Biochemist: Which surface of the target does the binder cover?

Structural biologist: The target is an OB-fold domain-containing protein from Mesorhizobium. Our antibody Fv covers its C-terminal tail and neighbouring strands and loops. Every structure here is modelled, and every verdict on binding is a prediction drawn from those models, not a measurement.

Biochemist: The target sequence is MQWVECSGNGRIYSYSVTRRGDPYAIAFVTLDEGPKMMTNIVDCPVDKIAIDQQVSVVFRDLEGVPTPMFRPSAAL

The starting Fv is VH: QVQLVQSGSEVKKPGASVTVSCKASGYIFTNNAMHWVRQAPGQGLEWIGWILLIDDDTNYGQKFEDRVSMTRETSISTAYMELRSLRSDDTAVYYCLTRPFSGSDYANYWGQGTLVTVSS VL: DIQMTQSPSTLSASVGDRVTITCRASQTISGYLAWYQQKPGKAPNILIYKNNNLLNGVPARFSGGGSGTEFTLTISGLQPDDFATYYCQQHYNFPVTFGQGTKVEIK

Computed backbone of the complex, before any changes:
């Protein structure tokens, strides 16, 4: 699936939180279009992340490369 | 059994403020944002904004940005919308709404509406 | 902001008619368009999401179509319960925007 064909919206299927150092979360997100992708959950306290929480893509710069990450959603 | 129950109708004078509450039940309150929409008598639907219920980040329509505040109290599953500096053209039914689930059930749910009347 | 323009504003029709309501977006929205029905004194009800997906319980006489910037709601065989106001709404980006509405009236 290409991003141009995608809403960028989905829900958390599963996640894992690493608390060593600065906490971060890795998740599988089920996109509204059906596919799952592995990504980071950002802009959300790691202790608030939940399965089925709705999320939307945001692109963050990692070493000069725009990288898709997901944050809490306001989709209707 | 998803339900959004809003506070009762209000009558206000120009220049006053109003707060409408929206109590949610039947789903996990913080799974999506709460949206607010209004409808003036005989008119269409106008989006006001949303609040992320997980962390209270907000996004307001430009028309409302200076006058609206959205908050929530997660312990009682309740969202609030305050509109300040009321004018007569703020007279409308105000609705809260959310999409509590994803996947094949894309239903959204609306509160019953709260009539706010602003009259001099 | 994405502007949504509905036509017509009012439509007079008889039971059994096939009616079509058009919604035009000011830019492409990749089919992320919903249709709502609203009856007097009630909150709107979503009928269709993502252009052509009927919600559970919505009668099969309702269908969504179109692509790009032009979308349609069609009611095939209008029933008495269908006399209402219909709104399109884009769910592609924020701010959320609605069409101005189409009132379907008995002829």
């Amino acid at each position: 699936m290409q991003w141009v064909e995608c809403s960028g919206n989905g829900r958390i299927y599963s996640y894992s939180v690493t608390r060593r150092g600065d906490p971060y979360a890795i998740a599988f997100v089920t996109l509204d279009e059906g596919p799952k992708m592995m990504t980071n959950i950002v802009d959300c306290p790691v202790d608030k992340i939940a399965i089925d929480q709705q999320v939307s893509v945001v692109f963050r710069d990692l070493e000069g490369v725009p990288t898709p990450m997901f944050r809490p959603s306001a989709a209707l | 059994q998803v339900q959004l129950v809003q506070s009762g109708s209000e009558v206000k004078k120009p220049g006053a403020s109003v707060t409408v509450s929206c109590k949610a039940s039947g789903y996990i309150f913080t799974n999506n944002a709460m949206h607010w929409v209004r409808q003036a008598p005989g008119q269409g639907l106008e989006w006001i904004g949303w609040i992320l219920l997980i962390d209270d980040d907000t996004n307001y329509g430009q028309k409302f940005e200076d006058r609206v505040s959205m908050t929530r109290e997660t312990s009682i599953s309740t969202a609030y919308m305050e509109l300040r500096s009321l004018r007569s053209d703020d007279t409308a039914v105000y609705y809260c709404l959310t999409r509590p689930f994803s996947g094949s059930d894309y239903a959204n749910y609306w509160g019953q509406g709260t009539l706010v009347t602003v009259s001099s | 902001d994405i502007q949504m323009t509905q036509s017509p504003s009012t439509l007079s029709a008889s039971v059994g008619d096939r009616v079509t309501i058009t919604c035009r977006a000011s830019q492409t929205i990749s089919g992320y368009l919903a249709w709502y029905q609203q009856k007097p004194g009630k909150a709107p009800n979503i009928l269709i999401y993502k252009n052509n997906n009927l919600l559970n319980g919505v009668p099969a006489r309702f269908s969504g179509g179109g692509s790009g910037t032009e979308f349609t709601l069609t009611i095939s065989g209008l029933q008495p319960d269908d006399f209402a106001t219909y709104y399109c709404q884009q769910h592609y980006n924020f701010p959320v925007t609605f069409g101005q509405g189409t009132k379907v009236e008995i002829k």

Numbering runs sequentially along each chain. Each step is compared with the template, the best design so far. What does heavy D55→E do?

Structural biologist: Predicted binding is about the same, so the template stays. This CDR-H2 residue trades a brush with target D43 for packing against P45, with no evident benefit.

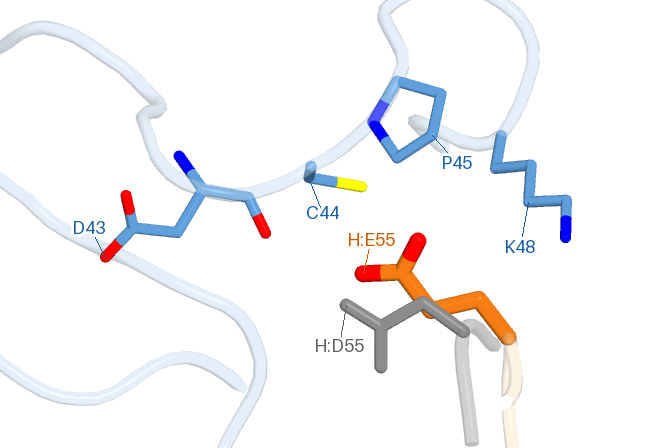
Heavy D55→E near target D43, C44, P45 and K48, with the old side chain gray, the new one orange and the target blue. Each close-up shows one of several predicted models, with close polar atoms joined by dashes; some don't hold up in repeat predictions, and the text doesn't count them.

Biochemist: And heavy F101→Y, in CDR-H3?

Structural biologist: The modelled interaction is essentially unchanged. Either ring only grazes target Q54, and the added hydroxyl finds no partner on the target.

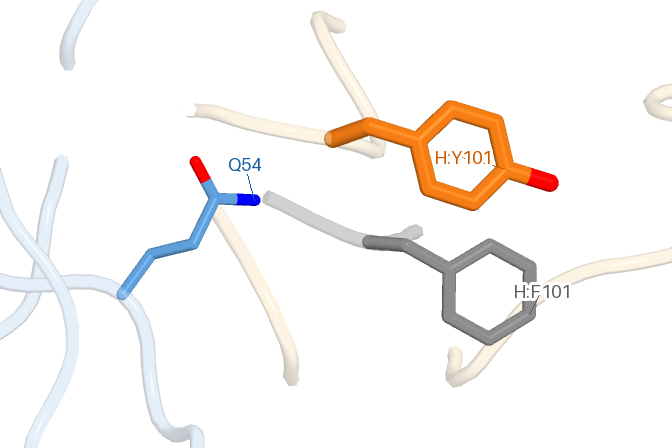
Heavy F101→Y beside target Q54.

Biochemist: What about heavy G103→Y?

Structural biologist: It performs about equally in silico. Glycine skims target R11, while tyrosine makes no lasting contact, so the extra bulk seems to go unused.

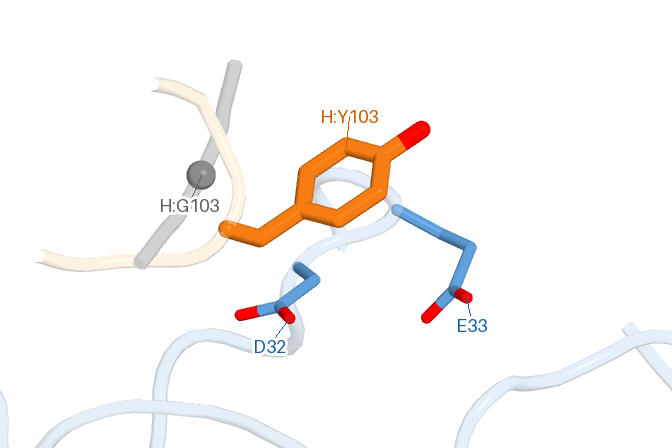
Heavy G103→Y near target D32 and E33, with the old binder laid onto the new pose.

Biochemist: Heavy D57→E, in CDR-H2?

Structural biologist: That is predicted to bind more tightly and becomes the template. Both acids form a salt bridge with target R71, but the longer glutamate may reach it more comfortably. Heavy Y106 also gains packing against target D32.

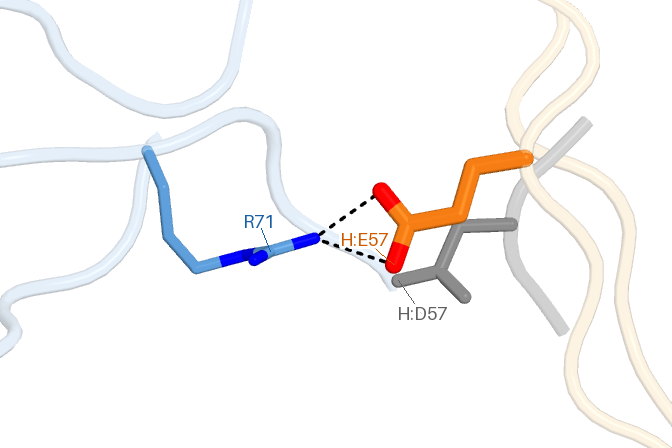
Heavy D57→E with target R71.

Biochemist: Heavy N31→S with light Y32→Q and light H91→W?

Structural biologist: Predicted binding holds level, and none is kept. Heavy S31 retains the hydrogen bond to target Q54, which runs between backbones and needs no particular side chain. Light Q32 loses faint contacts, and light W91 merely brushes target N9, A75 and L76.

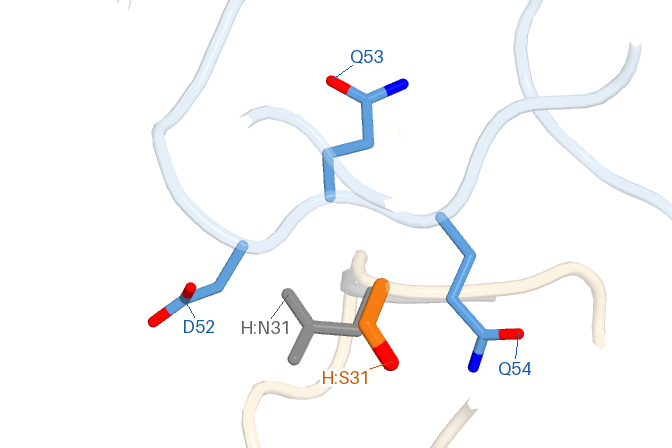
Heavy N31→S beside target D52, Q53 and Q54.

Biochemist: Light F94→K, in CDR-L3?

Structural biologist: It makes no clear difference in silico. Lysine gives up the ring's packing on target A74, suggesting that this contact is dispensable.

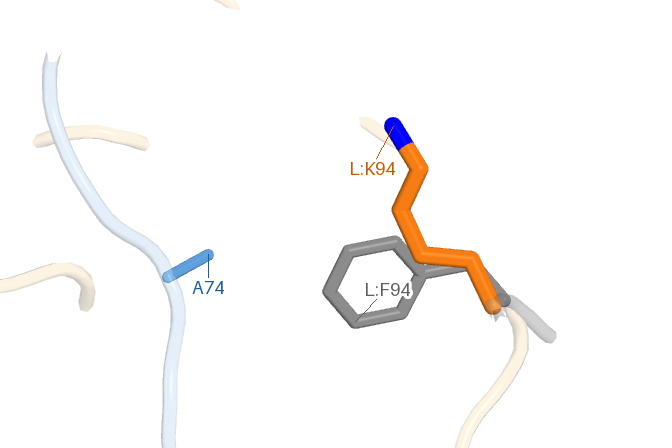
Light F94→K near target A74.

Biochemist: Now heavy R99→K, S102→G and S104→T together?

Structural biologist: The result is a comparable predicted binder, so the template stands. Heavy K99 loses the salt bridge to target D32 but still packs on L76, and heavy G102 loosens contact with target R11 and Q54. New hydrogen bonds, from heavy F101 to target Q54 and light Y49 to target L76, may compensate.

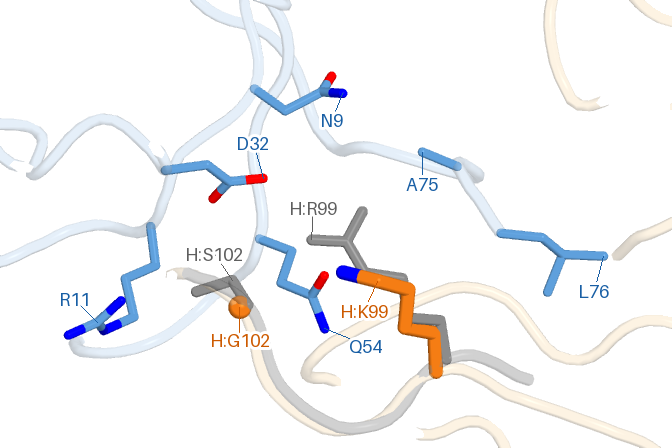
Heavy R99→K and S102→G among target N9, R11, D32, Q54, A75 and L76.

Biochemist: How about heavy T30→N, W50→L and S102→T?

Structural biologist: They are predicted to weaken binding and are dropped. Heavy W50 packs on target A74, which leucine hardly reaches, and the other two new residues make no stable contact. The pose also shifts, so blame is hard to assign.

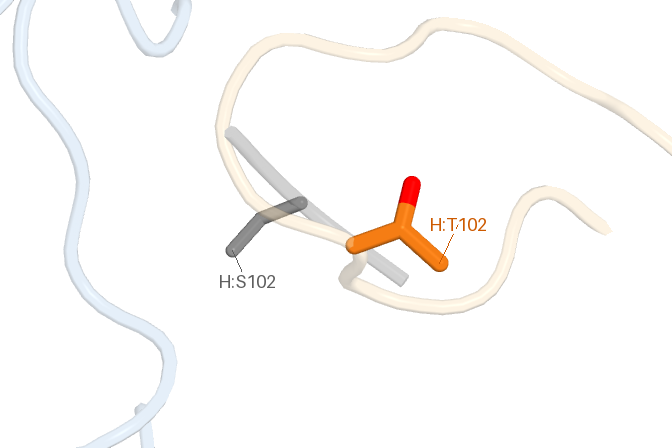
Heavy S102→T, with the old binder laid onto the new pose and no target residue close enough to draw.

Biochemist: Heavy L97→E alone?

Structural biologist: The modelled interaction gets far weaker, with no reliable pose. In the template, this CDR-H3 leucine packs against target L76, the terminal residue. A carboxylate is probably costly in that hydrophobic contact.

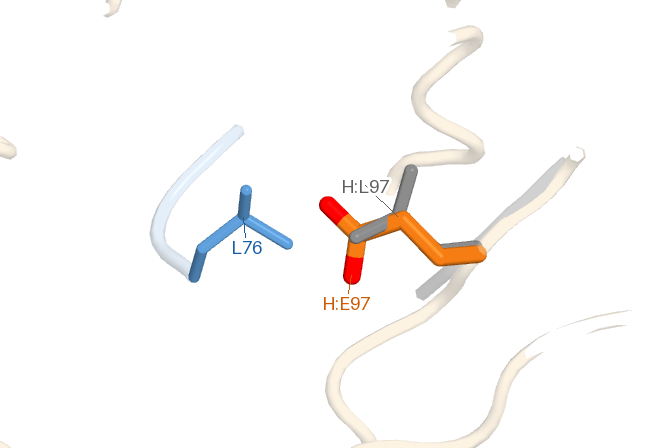
Heavy L97→E near target L76, with the variant laid onto the earlier design's pose.

Biochemist: Heavy N31→H, N32→S and G103→R?

Structural biologist: That is a much poorer predicted binder, and the model cannot place it confidently. In the template, heavy N32 hydrogen-bonds to target Q54 and the A75 backbone, while the backbones of heavy N31 and G103 bond to target Q54 and D32, respectively. Any of the changes could disturb this network.

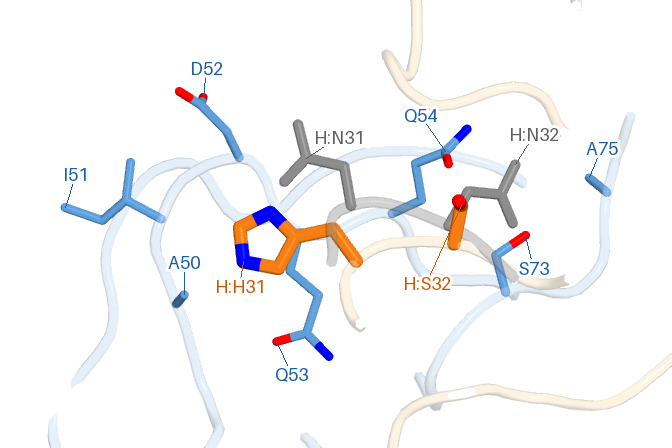
Heavy N32→S and N31→H near target A50 through Q54, S73 and A75.

Biochemist: Heavy T30→V and P100→E, plus light F94→L?

Structural biologist: The combination underperforms in silico and is discarded. Heavy E100 loses proline's backbone bond to target Q54 and only grazes R11; the other two lose touch with the target. Heavy N32 also loses its hydrogen bonds. Removing a rigid proline may reshape CDR-H3, though nothing isolates that effect.

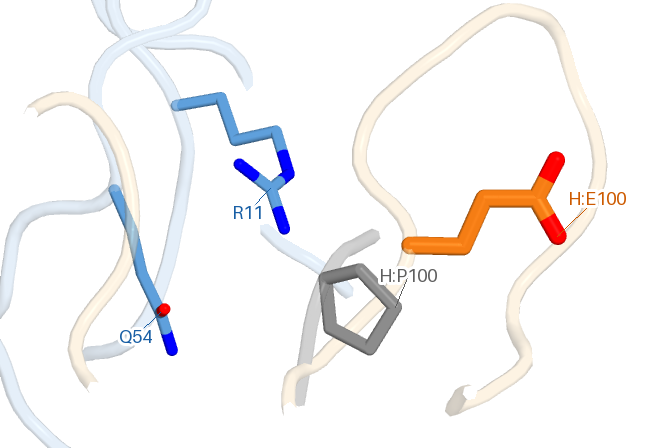
Heavy P100→E near target R11 and Q54.

Biochemist: What happens with heavy H35→F, I54→A and E57→D?

Structural biologist: It is predicted to bind far more weakly, with no dependable pose. Phenylalanine cannot make histidine's hydrogen bond to the target A74 backbone, alanine offers less to pack against target K48 and P72, and aspartate undoes the earlier gain. All three may contribute.

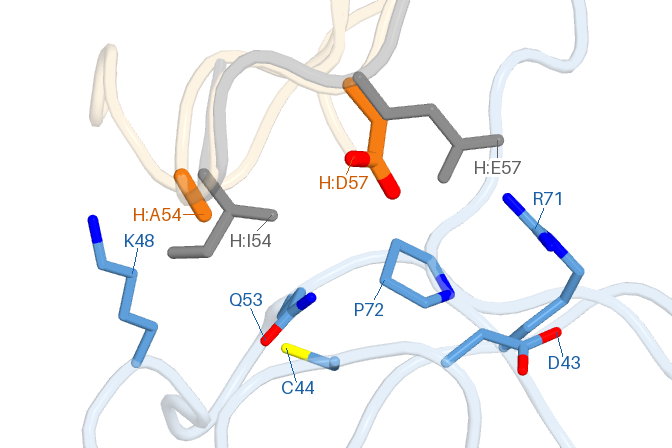
Heavy I54→A and E57→D near target K48, R71, P72 and their neighbours, with the variant laid onto the earlier design's pose.

Biochemist: Heavy N32→L, L52→I and S104→L?

Structural biologist: The modelled interaction gets weaker, so we keep the template. Heavy L32 cannot form asparagine's side-chain hydrogen bonds, heavy I52 shifts from target A74 to P72 and S73, and heavy L104 still only skims target D32. CDR-H3 also loses backbone bonds, so the cause may be shared.

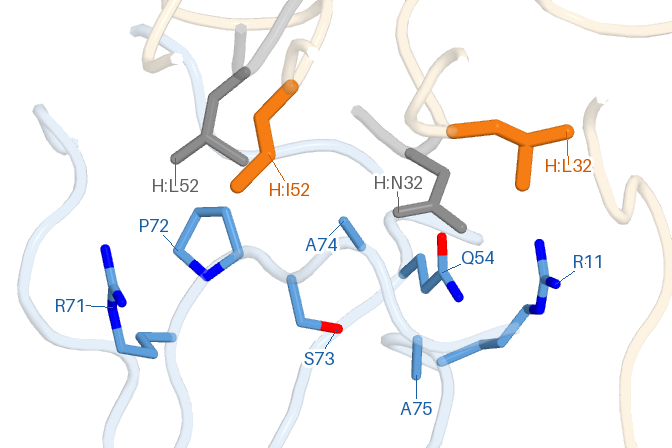
Heavy L52→I and N32→L near target R11, Q54 and R71 through A75.

Biochemist: Heavy D55→G with light H91→L and F94→M?

Structural biologist: Predicted binding barely moves, and the template stays. Light L91 packs on target A75 and L76, but light M94 loosens contact with A74 and heavy G55 loses its faint contacts. Gains and losses may cancel.

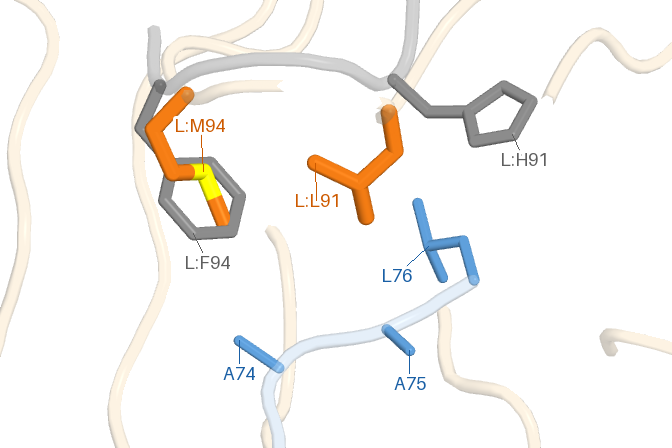
Light H91→L and F94→M beside target A74, A75 and L76.

Biochemist: And heavy F101→G?

Structural biologist: This outperforms the template in silico and replaces it. A ring that scarcely meets target Q54 gives way to a backbone hydrogen bond with R11, perhaps because glycine lets the loop bend. Heavy N32 switches from target Q54 and A75 to R11, and heavy N31 gains contacts with target I51 and Q53.

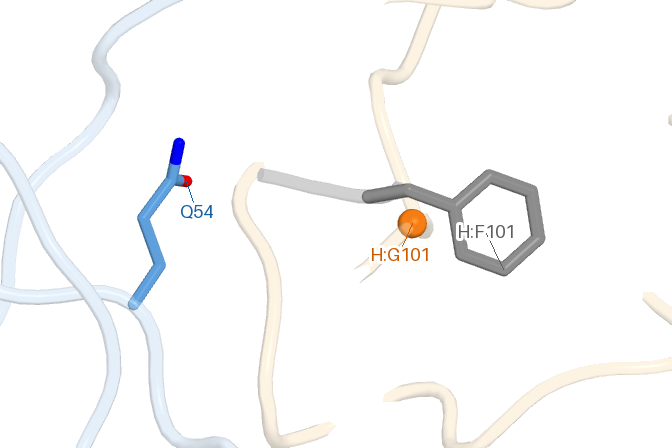
Heavy F101→G beside target Q54.

Biochemist: Heavy L52→T, in CDR-H2?

Structural biologist: It is predicted to weaken binding sharply and is dropped. Leucine lies across target P72, S73 and A74, whereas threonine reaches only S73. The shorter, more polar side chain probably leaves that surface poorly covered.

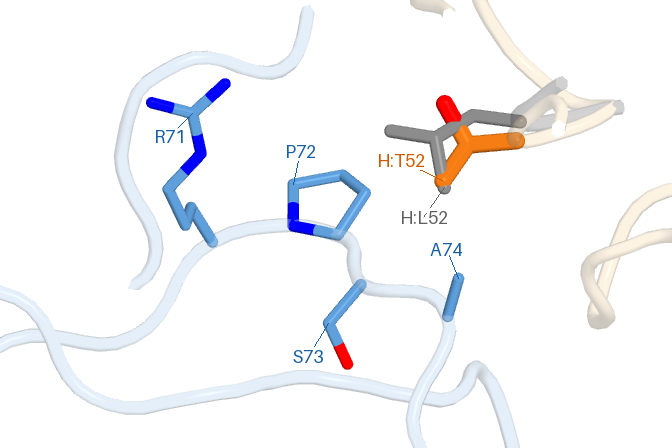
Heavy L52→T against target R71, P72, S73 and A74.

Biochemist: Heavy L97→R, T98→A and Y106→F?

Structural biologist: They underperform badly in silico, giving no trustworthy pose. In the template, heavy T98 makes no steady contact and heavy Y106 packs on target D32. I suspect the charge replacing heavy L97 beside target L76, given the glutamate result, but this step cannot prove it.

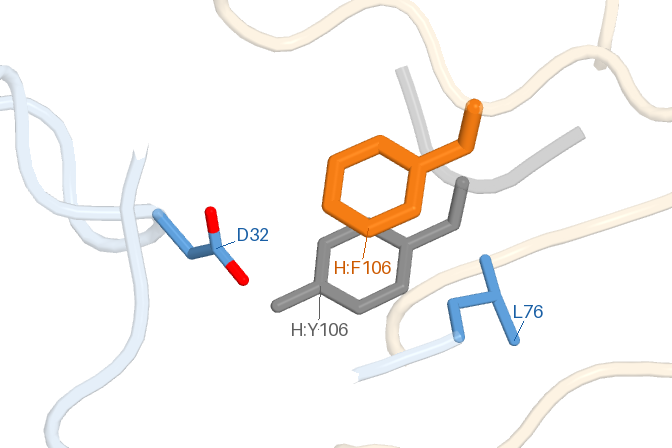
Heavy Y106→F near target D32 and L76.

Biochemist: Heavy I54→F and N108→H, with light Y32→W?

Structural biologist: That is a better predicted binder, and all three are kept. Heavy F54 adds target C44 to its packing on K48 and P72, and heavy H108 newly packs on target L76. Light W32 still packs on target S7 but loses hydrogen bonds to S7 and E33. Broader packing may outweigh that loss, though no single change can take the credit.

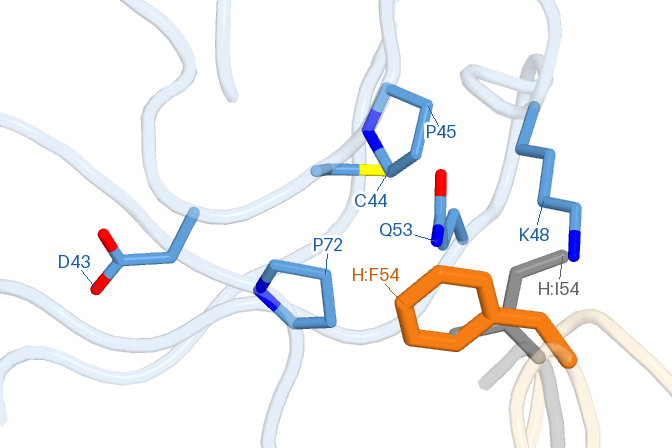
Heavy I54→F among target D43, C44, P45, K48, Q53 and P72.

Biochemist: Which design is best overall?

Structural biologist: The one carrying heavy I54→F, D57→E, F101→G and N108→H, plus light Y32→W. It is predicted to bind far more tightly than the start, with moderate confidence in its interface.

Its sequence is VH: QVQLVQSGSEVKKPGASVTVSCKASGYIFTNNAMHWVRQAPGQGLEWIGWILLFDDETNYGQKFEDRVSMTRETSISTAYMELRSLRSDDTAVYYCLTRPGSGSDYAHYWGQGTLVTVSS VL: DIQMTQSPSTLSASVGDRVTITCRASQTISGWLAWYQQKPGKAPNILIYKNNNLLNGVPARFSGGGSGTEFTLTISGLQPDDFATYYCQQHYNFPVTFGQGTKVEIK

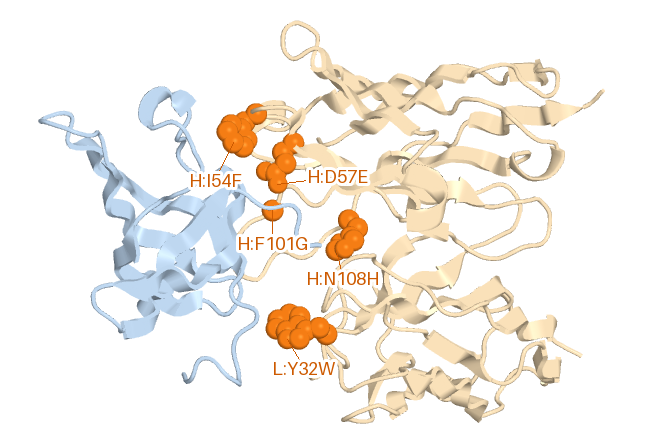
The final complex, with the target pale blue, the binder pale orange and side chains that differ from the start as orange spheres.

Biochemist: So what does this target want from a binder?

Structural biologist: The predictions favor hydrophobic cover from target P72 to L76. The clearest cases are leucines at heavy 52 and 97. Heavy W50, F54 and H108 add packing, and heavy H35 bonds to the target A74 backbone, though these are only changed in combinations. Around that core, the models favor glutamate at heavy 57 for target R71, and glycine at heavy 101 with polar heavy N32 for target R11. Heavy 55 and light 94 appear tolerant.

Avoid charge at heavy 97 and a short polar residue at heavy 52. Be wary of replacing heavy N32, H35, W50 or P100, since each combination that does so is predicted to bind more weakly.